# Swapping residues in a nanobody against Prp

The target is the ribosomal processing cysteine protease Prp from Aminomonas paucivorans.

Target sequence: MTSVRLFLEAGELVGLEAQGHAGFAPRGRDIVCAAVSVLVQTLELGMEDVIREPSLRIQCDPRKALRRVIWKRSDDPRVTALGETIRLALKAVAEAHPKQVCIVEVERDEANS

Starting nanobody, numbered sequentially along the chain: DVQLQASGGGSVQAGGSLRLSCVASQNVVDGFSVGWYRQVPGSQRERVALILLAAPSYAGSVEGRFTISRDNAKNSIYLQMNNLKPEDSAVYYCRANADGLYWGQGTQVTVSS

Computed backbone of the complex, before any changes:
Amino acid sequence: MTSVRLFLEAGELVGLEAQGHAGFAPRGRDIVCAAVSVLVQTLELGMEDVIREPSLRIQCDPRKALRRVIWKRSDDPRVTALGETIRLALKAVAEAHPKQVCIVEVERDEANS
Amino acid sequence: DVQLQASGGGSVQAGGSLRLSCVASQNVVDGFSVGWYRQVPGSQRERVALILLAAPSYAGSVEGRFTISRDNAKNSIYLQMNNLKPEDSAVYYCRANADGLYWGQGTQVTVSS
């Protein structure tokens, strides 16, 4: 089971947290885990290398098999488009494979941020 | 603890070639996203080349001149740099994006006109 928490602010993706081995699973494992891993790393590639979003933070805890990718809400339409694309793709994978991928969307409160 | 050891830098004349090598102390290469980044003093690190799954991608400024490859049996990543230009002068860092983000110590490339 791979768990993905999608962090939203006002309906806009501002990060995710993947737990299980999907975010960094080696090639040749479960094809569903590979799909989640590629989508997460594509999000990282877009944010870090294409957009160069300065608020991006990638946090890993190997002991918990946890990866967190977060950024501050942005007016840059490239950030919005990338985030929505990856969110929809991850949800589609989870819908097609509900026994292997669980997605929860978490609306973040500005007062709690 | 994962360590990446980069080597192969040096000084060359414009138009010359260099081959960079990066050896990982553990398997963070096979099945993972691996790449080369470079940094000029006073600037942010930038992606030069990346392997995501099996498909390499390159920064526009080096496409056609640089080739990234890996040897999974040796836990190694390579960057073949041809037709080098003075603007390629930088410290080159290898990176493995596995259960964490792991960086090599860097190797200096200096291209004189």

Every structure and binding effect described here is computed, not measured.

## 1. L52I and A54G

Could you tell me whether L52I with A54G improves predicted affinity? In the binder's CDR2, Leu52 rests against target Gln41, while Ala54 has no steady partner.

Yes, predicted affinity improves greatly, and this mutant becomes the template. The pose shifts: Ile52 meets target Leu45, binder Phe32 gains Gln41, and binder Leu53 leaves Val38. Pairing isoleucine with a hydrophobic neighbor may help, as may glycine's flexibility, but their effects cannot be separated.

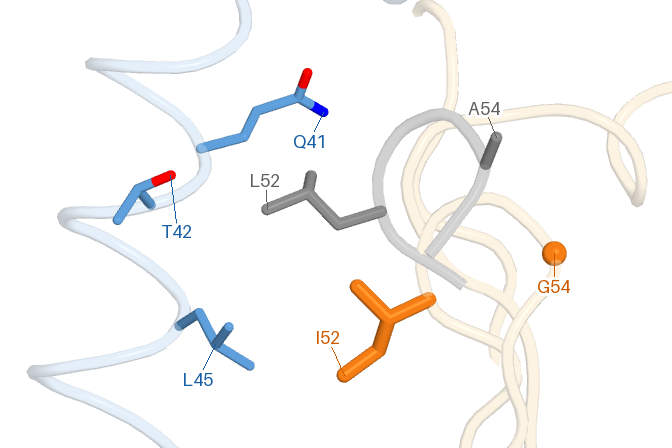
L52I and A54G near target Gln41, Thr42 and Leu45, with old side chains gray, new ones orange and target residues blue. Only one of the repeated predictions is pictured each time, with dashes for its possible hydrogen bonds; the description keeps to bonds found in a majority of the models.

## 2. G100K and Y102L

Any predicted benefit from G100K with Y102L? In CDR3, Gly100 grazes target Cys60, Pro62 and Arg67, and Tyr102 brushes Pro62.

None; the pair is a large predicted liability. Lys100 packs against Pro62 and binder Glu46 gains a salt bridge to Arg52, but Leu102 has no lasting contact. A positive charge near Arg67 or the missing ring could be responsible.

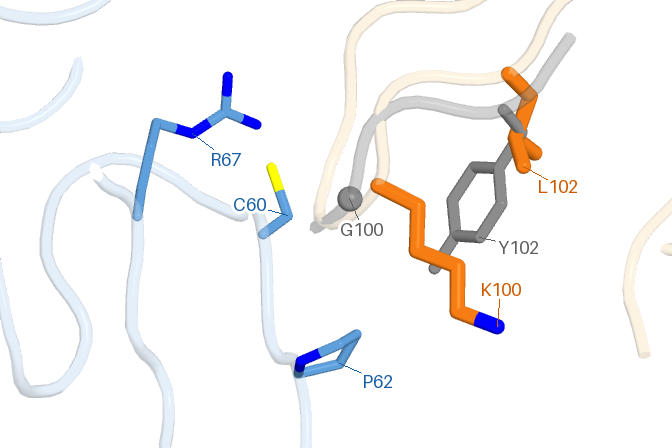
G100K and Y102L beside target Cys60, Pro62 and Arg67.

## 3. A55F

Where does A55F stand relative to the template? Ala55, in CDR2, makes no steady contact with the target.

It is ahead in predicted binding and becomes the template. Phe55 has no steady partner either, yet binder Leu53 now meets target Phe24, and binder Asp99 meets Pro62. The ring may act indirectly by settling the loop.

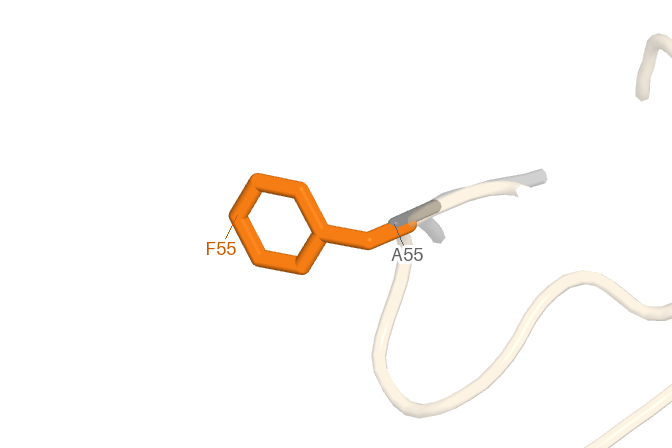
A55F, with no target residue close enough to draw.

## 4. N97L

If I drop N97L from the panel, would I miss a better predicted binder? Asn97, in CDR3, hydrogen-bonds to target Gln41, Glu44 and Arg67.

No, predicted binding declines sharply, and no reliable pose emerges. Asparagine's amide both donates and accepts hydrogen bonds, so a similarly sized hydrocarbon probably leaves these polar partners unsatisfied.

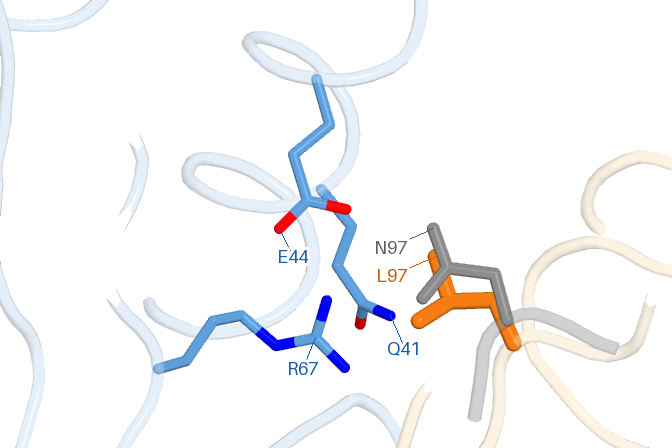
N97L laid onto the template's pose, near target Gln41, Glu44 and Arg67.

## 5. I52L and G54S

Do I52L and G54S improve predicted affinity? In CDR2, Ile52 lies against target Leu45, and Gly54 has no regular partner.

No, predicted affinity drops steeply. Leu52 only skims Gln41 and Thr42, and Ser54 finds no steady contact. The binder also loses its Phe32–Leu45, Leu53–Phe24 and Asp99–Pro62 contacts. Isoleucine's shape, glycine's freedom or both seem to support the pose.

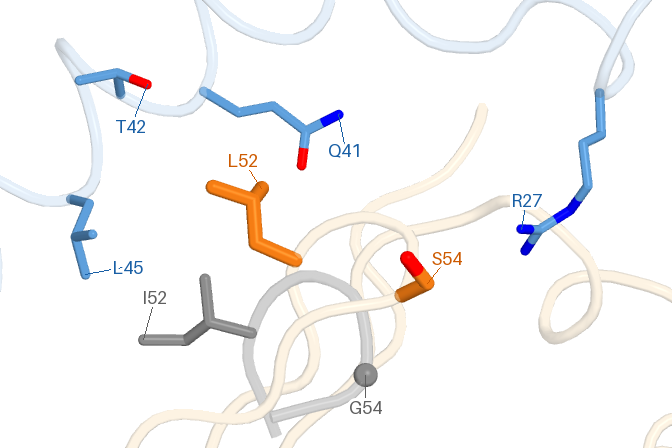
I52L and G54S near target Arg27, Gln41, Thr42 and Leu45.

## 6. F32M and A98L

Is any benefit expected from F32M with A98L? Phe32 in CDR1 packs against target Gln41 and Leu45, while the backbone of Ala98 in CDR3 hydrogen-bonds to Gln41 and Arg67.

No, the predicted harm is large. Met32 keeps only Gln41, and Leu98 only Arg67. Binder Leu53 also loses Phe24, though Asp99 gains it and Glu46 pairs with target Arg52. Methionine may cover less surface than the ring, or leucine may displace the backbone.

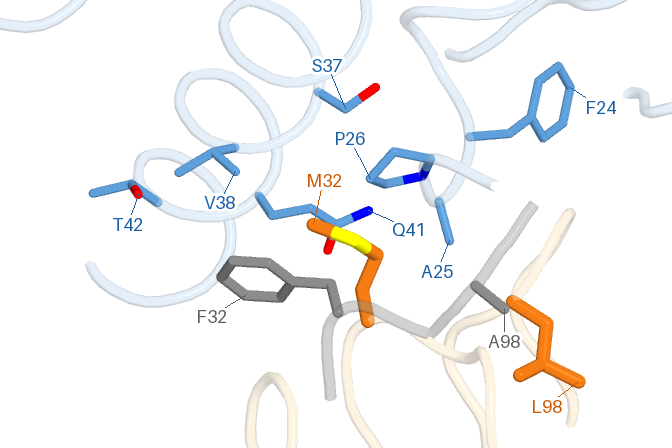
F32M and A98L near target Phe24, Val38, Gln41 and Thr42.

## 7. G100A

How does G100A compare with the template? Gly100, in CDR3, sits at the edge of contact with target Cys60, Pro62 and Arg67.

It comes out ahead in predicted binding and is the new template. Ala100 packs against Cys60 and Pro62. Its methyl group probably fills a small nonpolar gap without adding the length or charge of lysine.

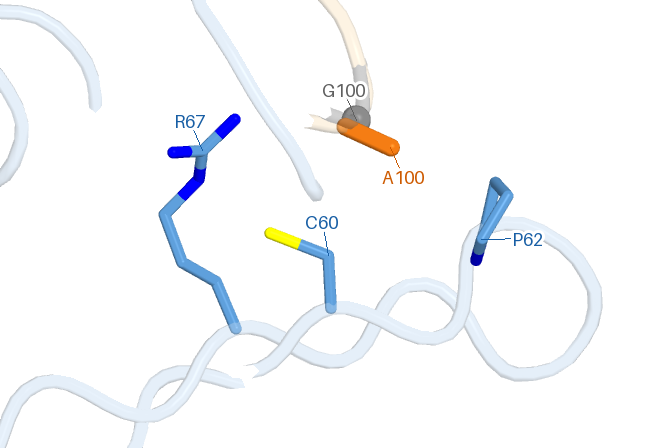
G100A beside target Cys60, Pro62 and Arg67.

## 8. R95H

Would skipping R95H mean missing a better predicted binder? Arg95, in CDR3, forms a salt bridge with target Glu48.

No, predicted binding declines. His95 holds no steady contact, and binder Gln44 trades its backbone hydrogen bond to Arg52 for a side-chain one. Shorter and mostly uncharged, histidine is probably a poor substitute opposite glutamate.

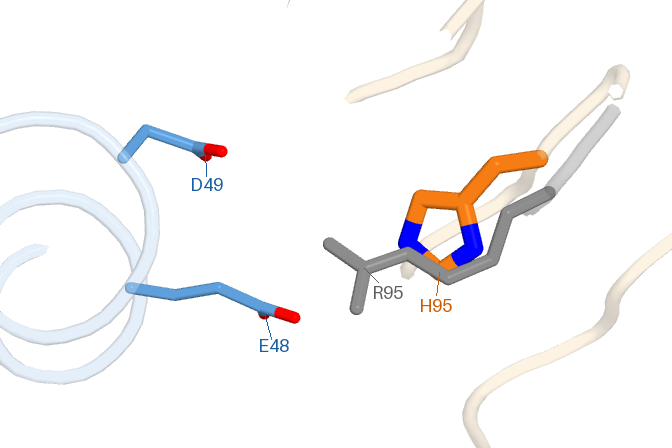
R95H near target Glu48 and Asp49.

## 9. R95S and Y102W

Would you tell me whether R95S with Y102W raises predicted affinity? In CDR3, Arg95 pairs with target Glu48, and Tyr102 lightly touches Pro62.

No, predicted affinity falls a long way, and the pose is uncertain. Serine cannot form the salt bridge, a likely cost given the histidine mutant, but the bulkier tryptophan may contribute too.

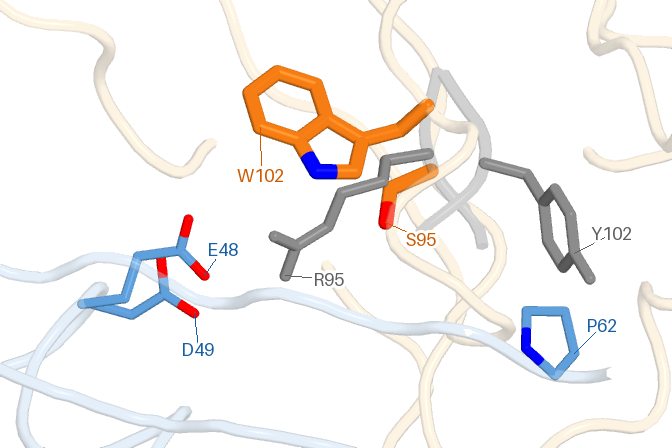
R95S and Y102W laid onto the template's pose, near target Glu48, Asp49 and Pro62.

## 10. Y102P

Any modelled benefit from Y102P? Tyr102, at the end of CDR3, only just reaches target Pro62.

None; it is a severe predicted liability, with no dependable pose. So faint a contact does not explain the loss. Tyrosine may support the loop's shape, which proline's constrained backbone could disturb.

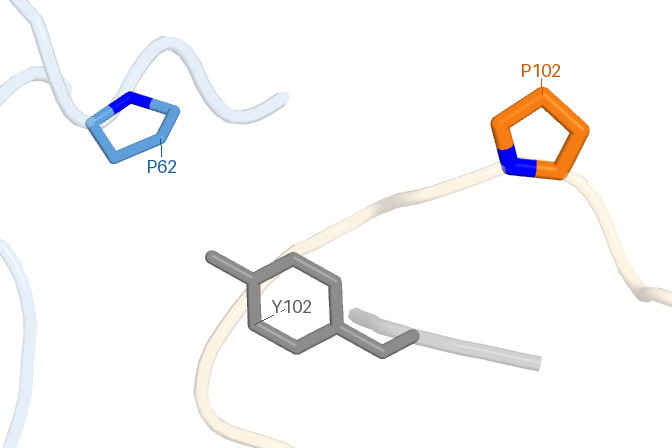
Y102P laid onto the template's pose, near target Pro62.

## 11. D30N and F32Y

Where do D30N and F32Y together stand against the template? In CDR1, Asp30 rests on target Pro26, and Phe32 on Gln41 and Leu45.

They fall behind in predicted binding. Tyr32 keeps both partners and adds packing and a hydrogen bond with Thr42, but Asn30 loses Pro26. The binder's Leu53–Phe24 contact also goes, as do backbone bonds from Gln44 to Arg52 and Ala98 to Gln41. These losses seem to outweigh the gain, though neither swap can be singled out.

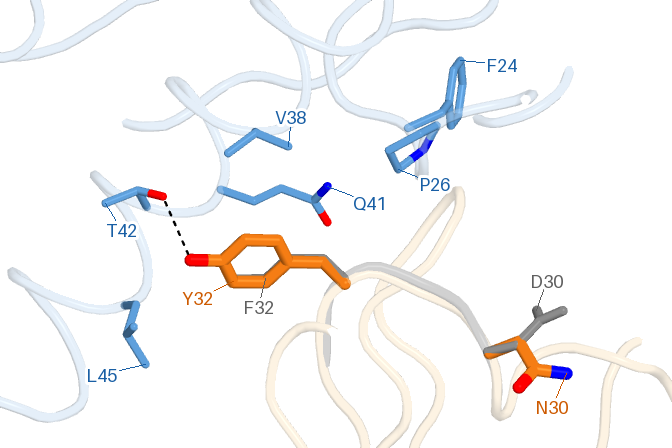
D30N and F32Y near target Pro26, Gln41, Thr42 and Leu45.

## 12. L50N

Suppose I leave out L50N: do I lose a better predicted binder? Leu50, in CDR2, brushes target Leu45 and Asp49.

No, predicted binding is much weaker. Asn50 hydrogen-bonds to Asp49, but binder Gln44 and Arg45 lose their backbone bonds to Arg52, and Asp99 leaves Pro62. The new polar pairing may pull the binder out of position.

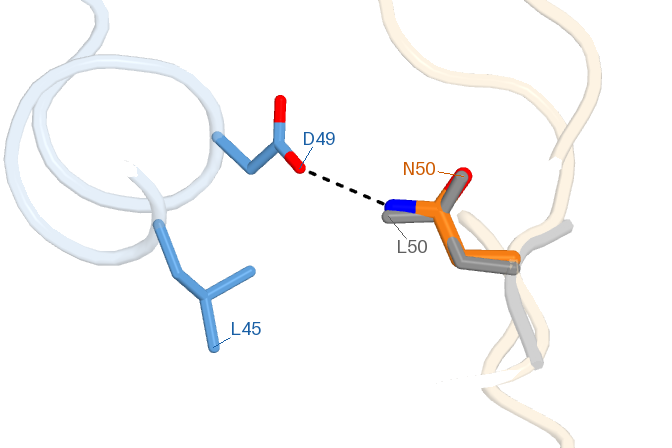
L50N beside target Leu45 and Asp49.

## 13. D30W and Y102P

Does D30W with Y102P improve predicted affinity? Asp30 in CDR1 leans on target Pro26, and Tyr102 in CDR3 grazes Pro62.

No, predicted affinity drops heavily, with no trustworthy pose. Y102P did that alone, so this mutant says little about tryptophan except that it offers no rescue.

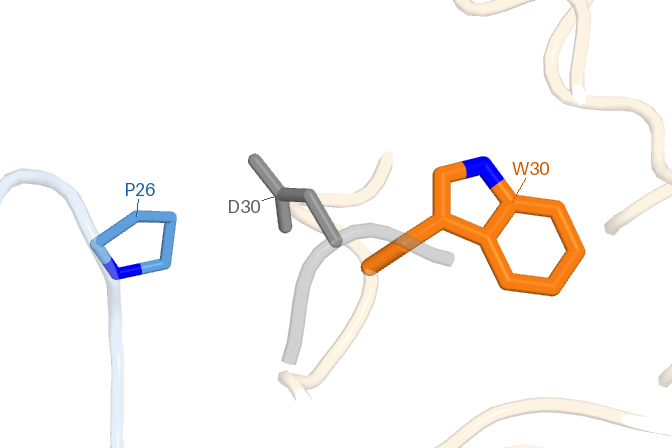
D30W from the double mutant, laid onto the template's pose near target Pro26.

## 14. D30W

Is there a predicted benefit from D30W alone? Asp30, in CDR1, again starts against target Pro26.

No, it is a predicted liability. Trp30 packs against Arg27 instead, while binder Leu53 loses Phe24 and Ala98 loses its backbone bond to Gln41. Giving up Pro26 may unsettle the nearby loops.

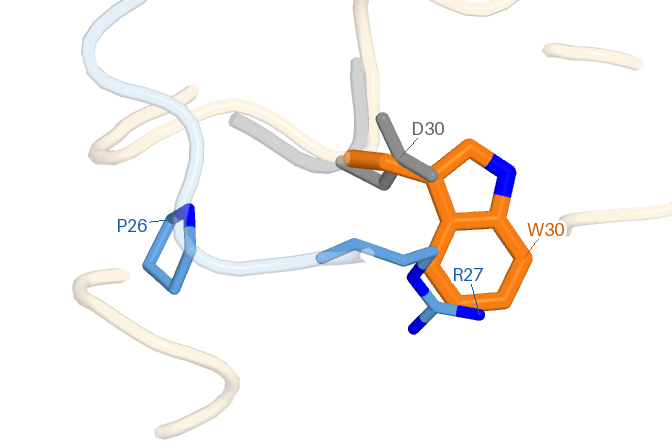
D30W near target Pro26 and Arg27.

## 15. D99W and A100I

How do D99W and A100I compare with the template? In CDR3, Asp99 touches target Pro62, and Ala100 nestles against Cys60 and Pro62.

They are far behind in predicted binding. Trp99 reaches Ala18, Gly23, Ser37 and Ala65, with hydrogen bonds to Ala65's backbone and, through its own backbone, to Arg67. Ile100 keeps only Pro62. Binder Phe32 loses Leu45, and Gln44 and Arg45 lose their backbone bonds to Arg52. The combined bulk may lever the interface apart.

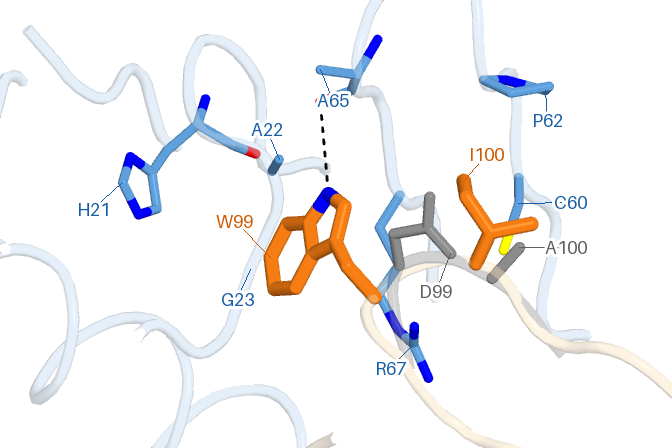
D99W and A100I near target Gly23, Cys60, Pro62, Ala65 and Arg67.

## 16. G31L

Would dropping G31L cost me a better predicted binder? Gly31, in CDR1, makes glancing contact with target Phe24.

No, predicted binding declines. Leu31 finds no steady partner. Binder Asp99 gains Phe24, but Leu53 loses it, and Ala98 loses its bond to Gln41. The loop may need glycine's small size or flexibility.

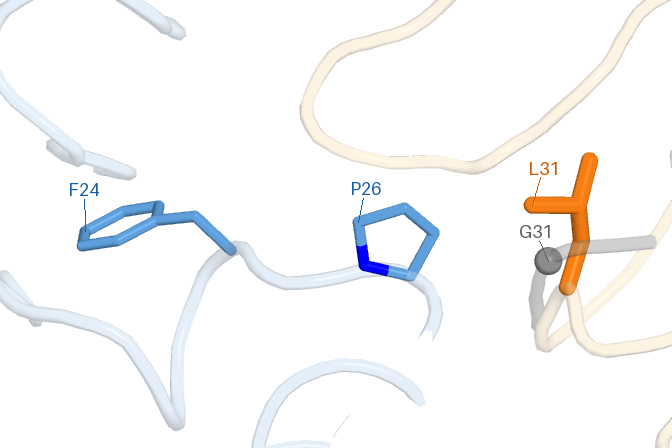
G31L near target Phe24 and Pro26.

## 17. D30L

Could you say whether D30L improves predicted affinity? Asp30, in CDR1, sits against target Pro26.

No, predicted affinity drops, and Leu30 makes no lasting contact. Asparagine, tryptophan and leucine all fail to keep Pro26, suggesting that aspartate helps position this loop.

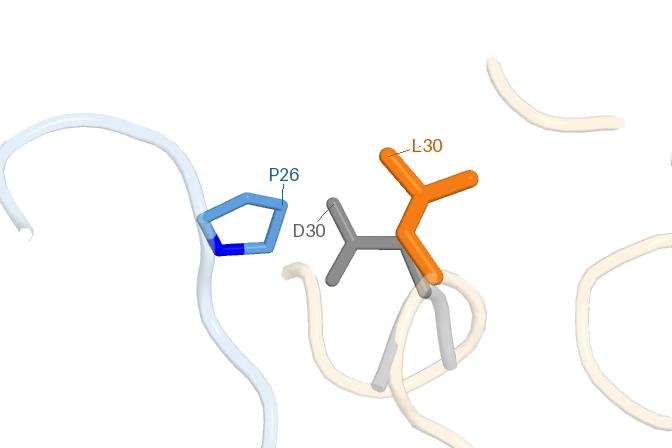
D30L near target Pro26.

## What does this target want from a binder?

The best design is mutant 7, carrying L52I, A54G, A55F and G100A. It has a confidently modelled interface and far better predicted binding than the start.

Final sequence: DVQLQASGGGSVQAGGSLRLSCVASQNVVDGFSVGWYRQVPGSQRERVALIILGFPSYAGSVEGRFTISRDNAKNSIYLQMNNLKPEDSAVYYCRANADALYWGQGTQVTVSS

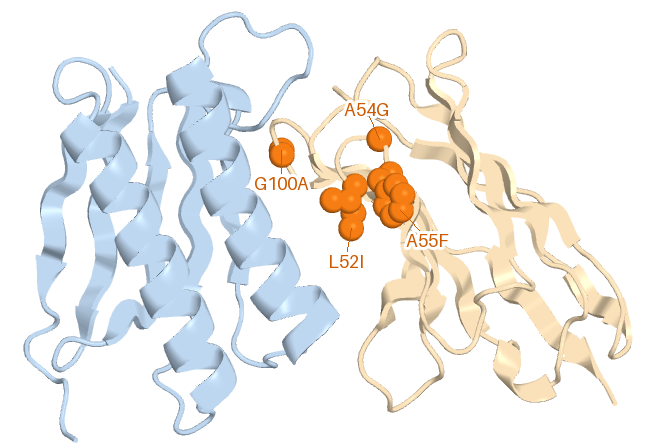
The final complex, with the target pale blue, the binder pale orange and side chains that differ from the start as orange spheres.

The predictions favor polar partners for the target's polar residues: a long, positive Arg95 for Glu48, and the amide of Asn97 for Gln41, Glu44 and Arg67, supported by Ala98's backbone. In the binder's framework, Tyr37 and Arg47 meet Asp49, while Gln44 and Arg45 hold Arg52, though none of these four was varied.

They also favor snug packing, with binder Phe32 and Ile52 on Leu45, Leu53 on Phe24, Leu101 on Ile58, and a small Ala100 against Cys60 and Pro62. Binder Asp30 and Asp99 rest on Pro26 and Pro62, respectively. Residues with little or no contact appear to matter too, so the predictions favor keeping the binder's Gly31, Leu50, Phe55 and Tyr102, along with Gly54 beside Ile52.

They disfavor stripping polar groups from binder positions 95 and 97, replacing Asp30, putting proline at 102, and crowding 99 and 100 together. A new hydrogen bond or a larger side chain brings no predicted gain here when it costs established contacts elsewhere.